User: The target is the bacterial ribosome maturation factor RimM: MKKPDLQYLGKFIKLFSFKGELIMFSEVNPESLTNLESIFIDLNGSYIPYNTGYIKPHKKNNYRLQIKGINNEADAKYLLKKEIYISYDKKLNSKSEDIPFNIQKNFNVFNNNDFIGKVFSIINNNGQCVIEVQINSKMILIPLVNDFIEEINPKKEEIKMILPEGLLDL

The starting binder is a nanobody: QVQLVESGGGLVQAGDSLRLSCAASGRTFDILVMGWFRQAPGKERERVASINLLIGRTDYADSVKGRFTISRDNAKRTLYLQMNTLKPEDTAVYYCAAVVRSPARYWGQGTQVTVSS

Co-folded model of the target and the binder:
Amino acid sequence: MKKPDLQYLGKFIKLFSFKGELIMFSEVNPESLTNLESIFIDLNGSYIPYNTGYIKPHKKNNYRLQIKGINNEADAKYLLKKEIYISYDKKLNSKSEDIPFNIQKNFNVFNNNDFIGKVFSIINNNGQCVIEVQINSKMILIPLVNDFIEEINPKKEEIKMILPEGLLDL
Amino acid sequence: QVQLVESGGGLVQAGDSLRLSCAASGRTFDILVMGWFRQAPGKERERVASINLLIGRTDYADSVKGRFTISRDNAKRTLYLQMNTLKPEDTAVYYCAAVVRSPARYWGQGTQVTVSS
């Protein structure tokens, strides 16, 4: 099968039931998932389509998924830690006003323990969040994804990140 | 892993237009930000333009604003740089770059653009 044009949605992190339901971690808002009828699962470099039954919030950034055809724990177990994708030509609907991270304007941003700036604004596009940070008189867009986040400390108003080389130059 | 291959460079006259392409392959679905850099002989590599794929926002170096346009064709997984009103100072090797969710940065091999007066 030709690889479709896909975007990352999330990852299966745990089993939910003996009936084959799974918990997906995803940084998108639940409202962005309301019309999602099919997903692609990365099975060792092959992107296999599956139809979804339902998607429901479970906890912050966690969603309970039923996958059609996955009806027992043994089949669901094979999907643990697998990455989930959706087609680029399917737009995630509904603007979410909720930010999936506990952050606000003026939080201090650190990269590898070095202060780089404060959050100027938070931009949410269908649950995919980017922060604007002023660094050396330039406004830099930093994706808010778990892979870049070491820690968020709301009490100290701090975000500790480990950013890939070159991100701040883009 | 992600592989980036640039094309579309060449020799042109000042005032001409040129379009660069960057074909992405591999785990392209993890790409969050893409951009174009350039490096002239004896100079440091500098950013030309970038696009944040999560929100669709573009940014440009001051030296190219109004002349260059970055865009992406999602179906072809290809990044473009449309370069209009080229000047001799635009002469450089142009590199495509991508930053991915599994925090890494990938570079292409570069494509030469030469603008004669």

Where does it sit?

Expert: The modelled site includes a hydrophobic stretch of RimM, with V130, L141, P143, F148 and L170, and acidic residues such as E27, D42, E83 and E132. All three CDRs and some framework residues reach the target. Numbering runs sequentially along each chain and follows no antibody scheme. Every structure and outcome here is a model's prediction, untested by experiment.

User: The first trial is V100->A in CDR3, where the valine only grazes target F148. What happens?

Expert: Predicted affinity is essentially unchanged, so the parent, meaning the best design so far, stays. Alanine lightly brushes target F148 and P164, while elsewhere salt bridges appear and some packing is lost. The valine side chain seems to contribute little.

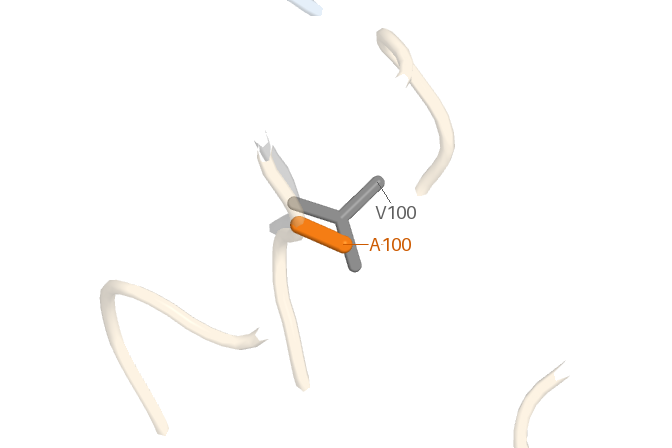
V100->A, with the old side chain gray and the new one orange; target residues are blue in the close-ups, but none is near enough to appear here. Dashes in these pictures mark polar contacts in a single prediction; a bond that most other predictions lack is treated as absent in the text.

User: R57 in CDR2 forms a salt bridge with target E132 and lies against L141. How does R57->F do?

Expert: It ranks worse and is dropped. The variant has no reliable pose, so its contacts are unknown. Phenylalanine might suit the leucine, but it cannot pair with the glutamate, which is the likely cost.

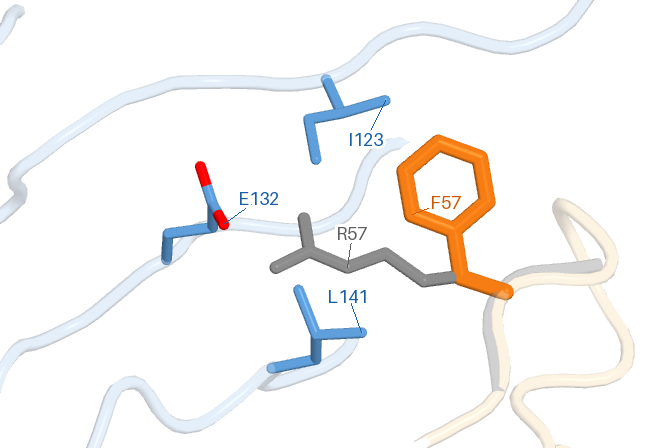
R57->F, overlaid on the parent's pose, with target I123, E132 and L141.

User: And R27->Y in CDR1? That arginine pairs with target D42 and E83.

Expert: The mutation is expected to hurt, and the parent stands. The model cannot place this variant with confidence. Tyrosine can donate a hydrogen bond, but it probably makes a poor substitute for a positive charge beside two carboxylates.

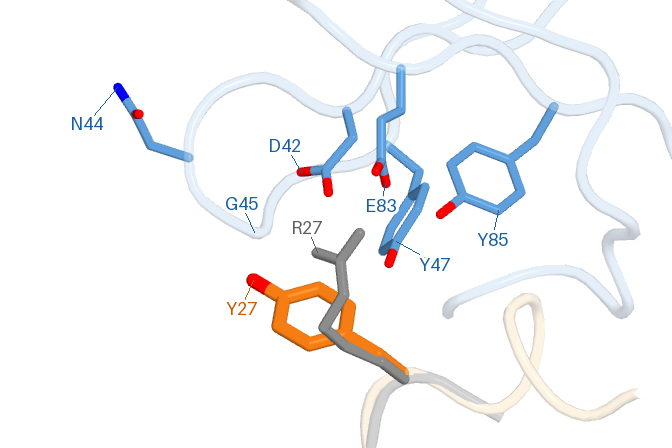
R27->Y, overlaid on the parent's pose, near target D42, Y47, E83 and Y85.

User: Next are N52->D and R101->L together. N52 in CDR2 skims target V130, L141 and P143. R101 in CDR3 rests against target Y8, V145 and D147 and forms a salt bridge with E27.

Expert: Predicted affinity decreases sharply, with no dependable pose, and neither is kept. Aspartate brings a charge to a hydrophobic patch, and leucine gives up an ion pair. Either or both could be responsible.

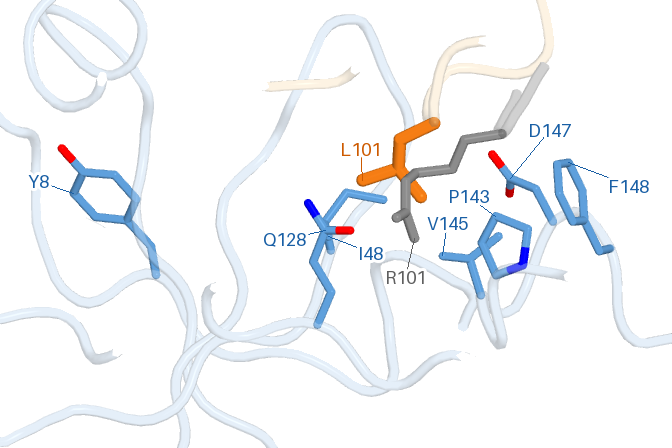
R101->L, with target Y8, V145, D147 and F148 among the residues drawn.

User: What about M34->I, at a CDR1 residue that hardly reaches target L170?

Expert: It comes out behind in the prediction and is discarded. The pose is uncertain, and so faint a contact does not explain the loss. This position usually faces the nanobody core, so a branched side chain may disturb the loop's support.

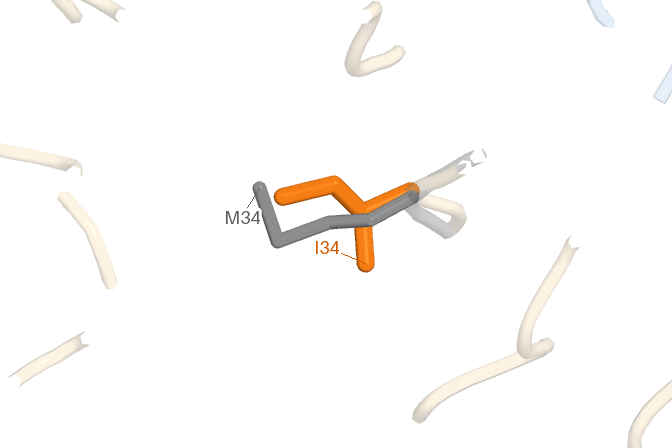
M34->I, overlaid on the parent's pose, with no target residue close enough to draw.

User: R105 in CDR3 lies along target E165 and G166, making a salt bridge with E165. What does R105->M do?

Expert: Predicted affinity increases, and this becomes the parent. Methionine keeps the contact with target G166 and reaches L170. The pose also shifts, costing binder R27 both salt bridges and binder F29 its contact with target Y47. A flexible nonpolar chain may suit the L170 region, though with so much moving, the contacts explain the gain only partly.

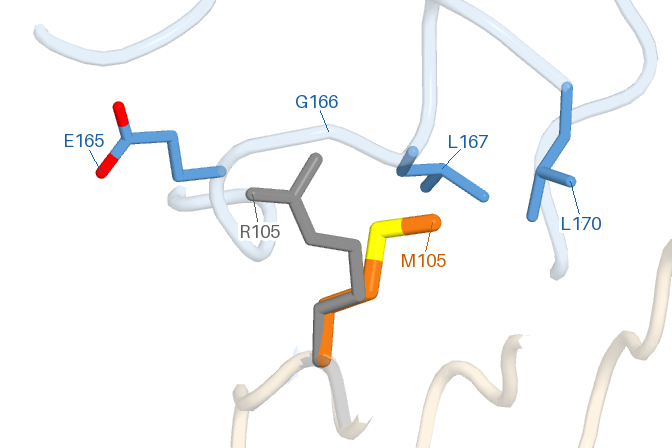
R105->M, with the old binder overlaid on the new pose, beside target E165, G166, L167 and L170.

User: Then I55->R in CDR2, where the isoleucine nestles against target I123 and V130?

Expert: It ranks far worse, and I55 stays. No trustworthy pose emerges. The likely problem is a charged group replacing a side chain that covered hydrophobic strand residues.

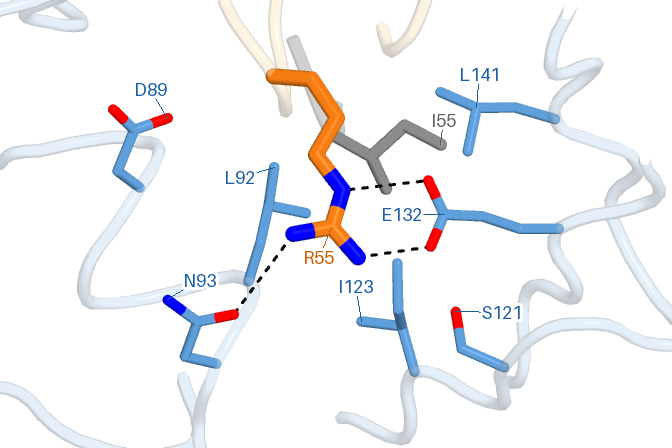
I55->R, with target I123, E132 and L141 among the residues drawn.

User: Binder V100 now brushes target F148 and P164. How does V100->W fare?

Expert: It is expected to hurt and is not kept. The model settles on no clear placement. Since alanine is tolerated, this position may need little from its side chain while lacking room for an indole.

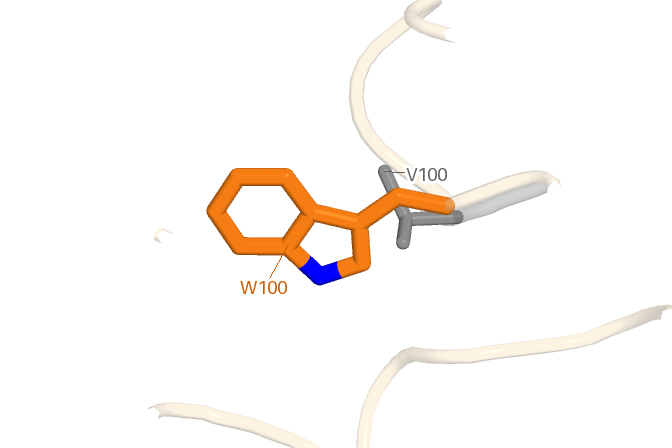
V100->W, overlaid on the parent's pose, with no target residue within drawing range.

User: Take S50->E with L54->E, both in CDR2. S50 touches target L170. L54 lies against target Q128, V130 and P143, and its backbone hydrogen-bonds to N125.

Expert: The pair comes out far behind in the prediction, without a credible pose, so the parent remains. Both put carboxylates next to nonpolar groups, where shedding water is probably costly. Their shares of the loss cannot be separated.

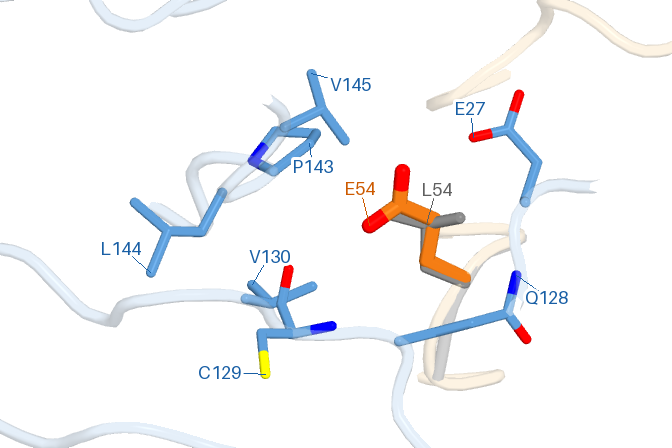
L54->E, overlaid on the parent's pose, near target Q128, V130 and P143.

User: What of F29->S with V33->I in CDR1? In this parent F29 contacts target K11 and F25, and V33 contacts target P143 and L170.

Expert: The variant ranks about level, and neither mutation is carried forward. The pose shifts. Serine hydrogen-bonds to target D42 and Y47, and through its backbone to Y85. Isoleucine adds target L167 to the valine's contacts, and binder R47 gains a hydrogen bond to the backbone of target L170. These additions may simply offset the loss of the aromatic ring.

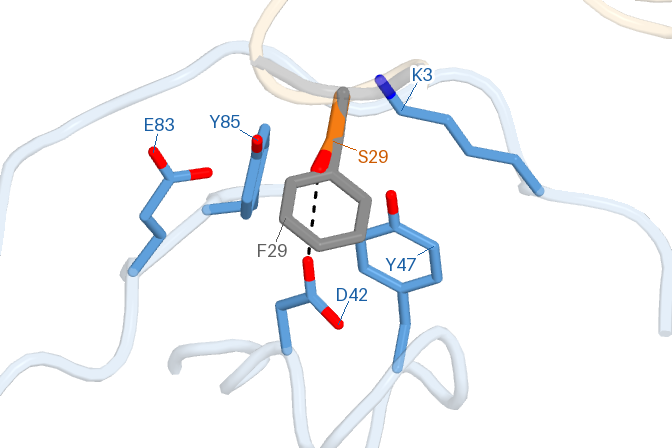
F29->S, with the old binder overlaid on the new pose, near target D42, Y47 and Y85.

User: And S50->R alone, at the serine beside target L170?

Expert: Predicted affinity decreases, so serine stays. Arginine still touches target L170 and hydrogen-bonds to the backbones of M139 and L170, but binder L54 loses its contact with target P143. A long, charged residue here may disturb the neighbouring packing by more than its hydrogen bonds repay.

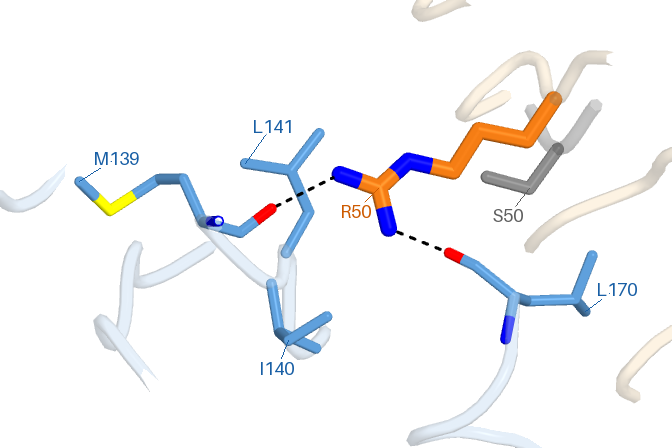
S50->R, with target M139, I140, L141 and L170.

User: Now V33->I comes with S102->R. V33 still sits against target P143 and L170, while S102 in CDR3 only skims target D147.

Expert: This pair comes out ahead in the prediction and becomes the parent. Isoleucine again reaches target L167, and arginine forms salt bridges with target D42 and E83, the acids binder R27 pairs with in the starting design. Fuller hydrophobic packing and charge pairing are both plausible causes, as neither mutation is tried alone.

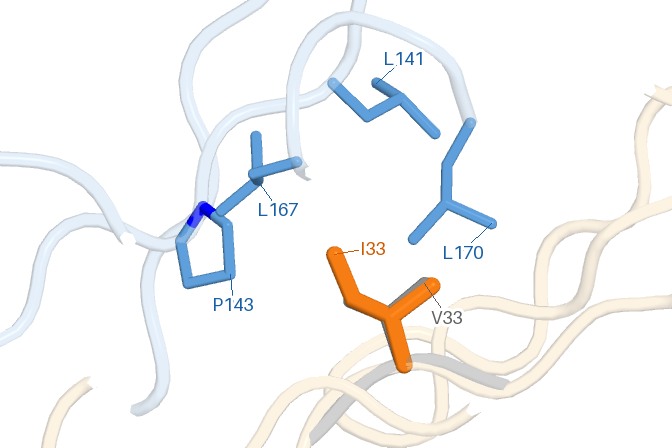
V33->I, with the old binder overlaid on the new pose, among target L141, P143, L167 and L170.

User: How about D59->F with R101->M? D59 in CDR2 has no consistent target contact. R101 still lies against target Y8, V145 and D147 and pairs with E27.

Expert: They are expected to hurt badly, and both are dropped. The pose is unresolved. Methionine, like leucine, removes the charge at 101, which could explain both losses, but each comes with a second mutation that may contribute.

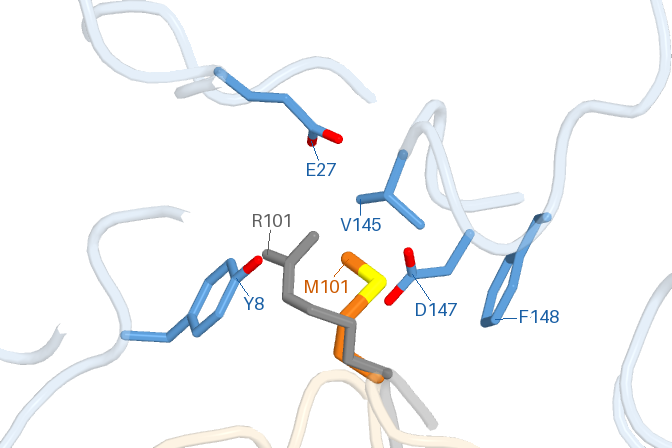
R101->M, overlaid on the parent's pose, with target Y8, E27, V145, D147 and F148.

User: Consider F29->W with G56->D. F29 now rests against target L6 and Y85, and G56 in CDR2 makes no lasting contact.

Expert: The variant ranks better and takes over as the parent. Tryptophan keeps target L6 and Y85 and adds Y47, while aspartate stays clear of the target. The larger ring plausibly covers this aromatic patch more fully, although an indirect effect of G56->D cannot be excluded.

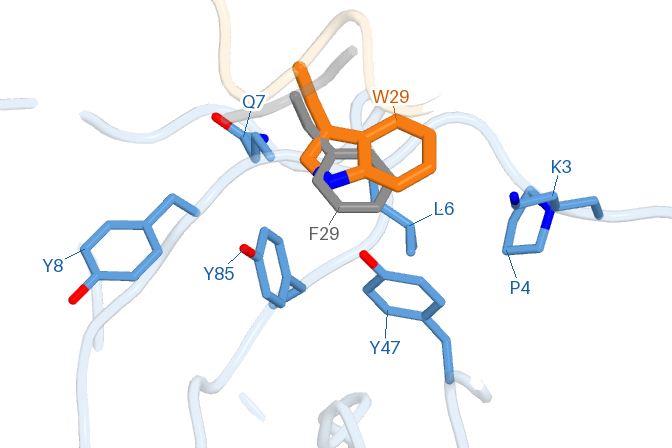
F29->W, with target L6, Y47 and Y85 among the residues drawn.

User: Binder R101 now forms salt bridges with target E27 and D147, besides contacting Y8 and V145. What does R101->K do?

Expert: Predicted affinity decreases steeply, so arginine stays. Lysine only grazes target V145, D147 and F148 and makes neither salt bridge. Binder R27, which in this parent pairs with target D42 and E83 and hydrogen-bonds to Y47, loses all three interactions. Charge alone seems insufficient at 101: arginine's reach and flat guanidinium group probably let it bridge two acids while packing, which would also fit the leucine and methionine results.

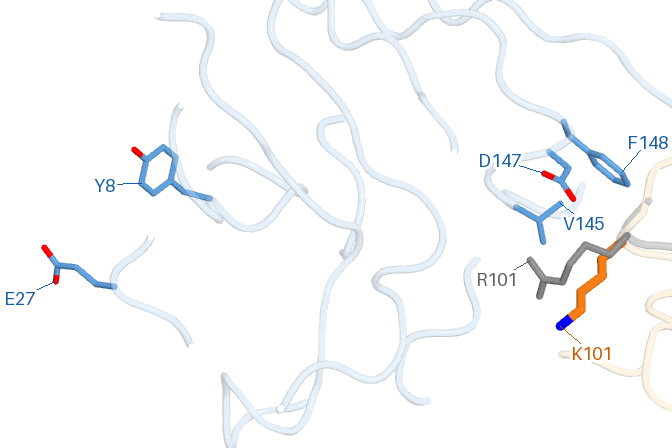
R101->K, with target Y8, E27, V145, D147 and F148.

User: Which design is best overall?

Expert: The one carrying F29->W, V33->I, G56->D, S102->R and R105->M. It ranks far better than the start, and its interface is predicted with confidence.

Its sequence is: QVQLVESGGGLVQAGDSLRLSCAASGRTWDILIMGWFRQAPGKERERVASINLLIDRTDYADSVKGRFTISRDNAKRTLYLQMNTLKPEDTAVYYCAAVVRRPAMYWGQGTQVTVSS

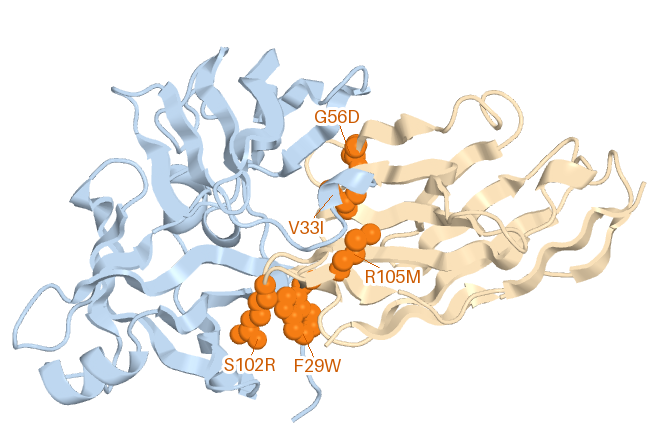
The whole final complex, with the target pale blue, the binder pale orange and the side chains that differ from the start as orange spheres.

User: So what does this target want from a binder?

Expert: The predictions favor arginines facing its acidic residues: binder R101 at target E27 and D147, R57 at E132, and R27 and R102 at D42 and E83. They also favor nonpolar cover for its hydrophobic stretch, with binder L54 and I55 around target V130, L32 and I33 at P143, and V99 and M105 at L170. A large aromatic at binder position 29 appears to suit target L6, Y47 and Y85. Support for W29, I33 and R102 comes from paired mutations and is less direct.

The predictions argue against replacing the arginine at binder position 27, 57 or 101, even with lysine at 101. They also disfavor charge at 55, and possibly at 52 and 54, long charged residues at 50, tryptophan at 100 and isoleucine at 34.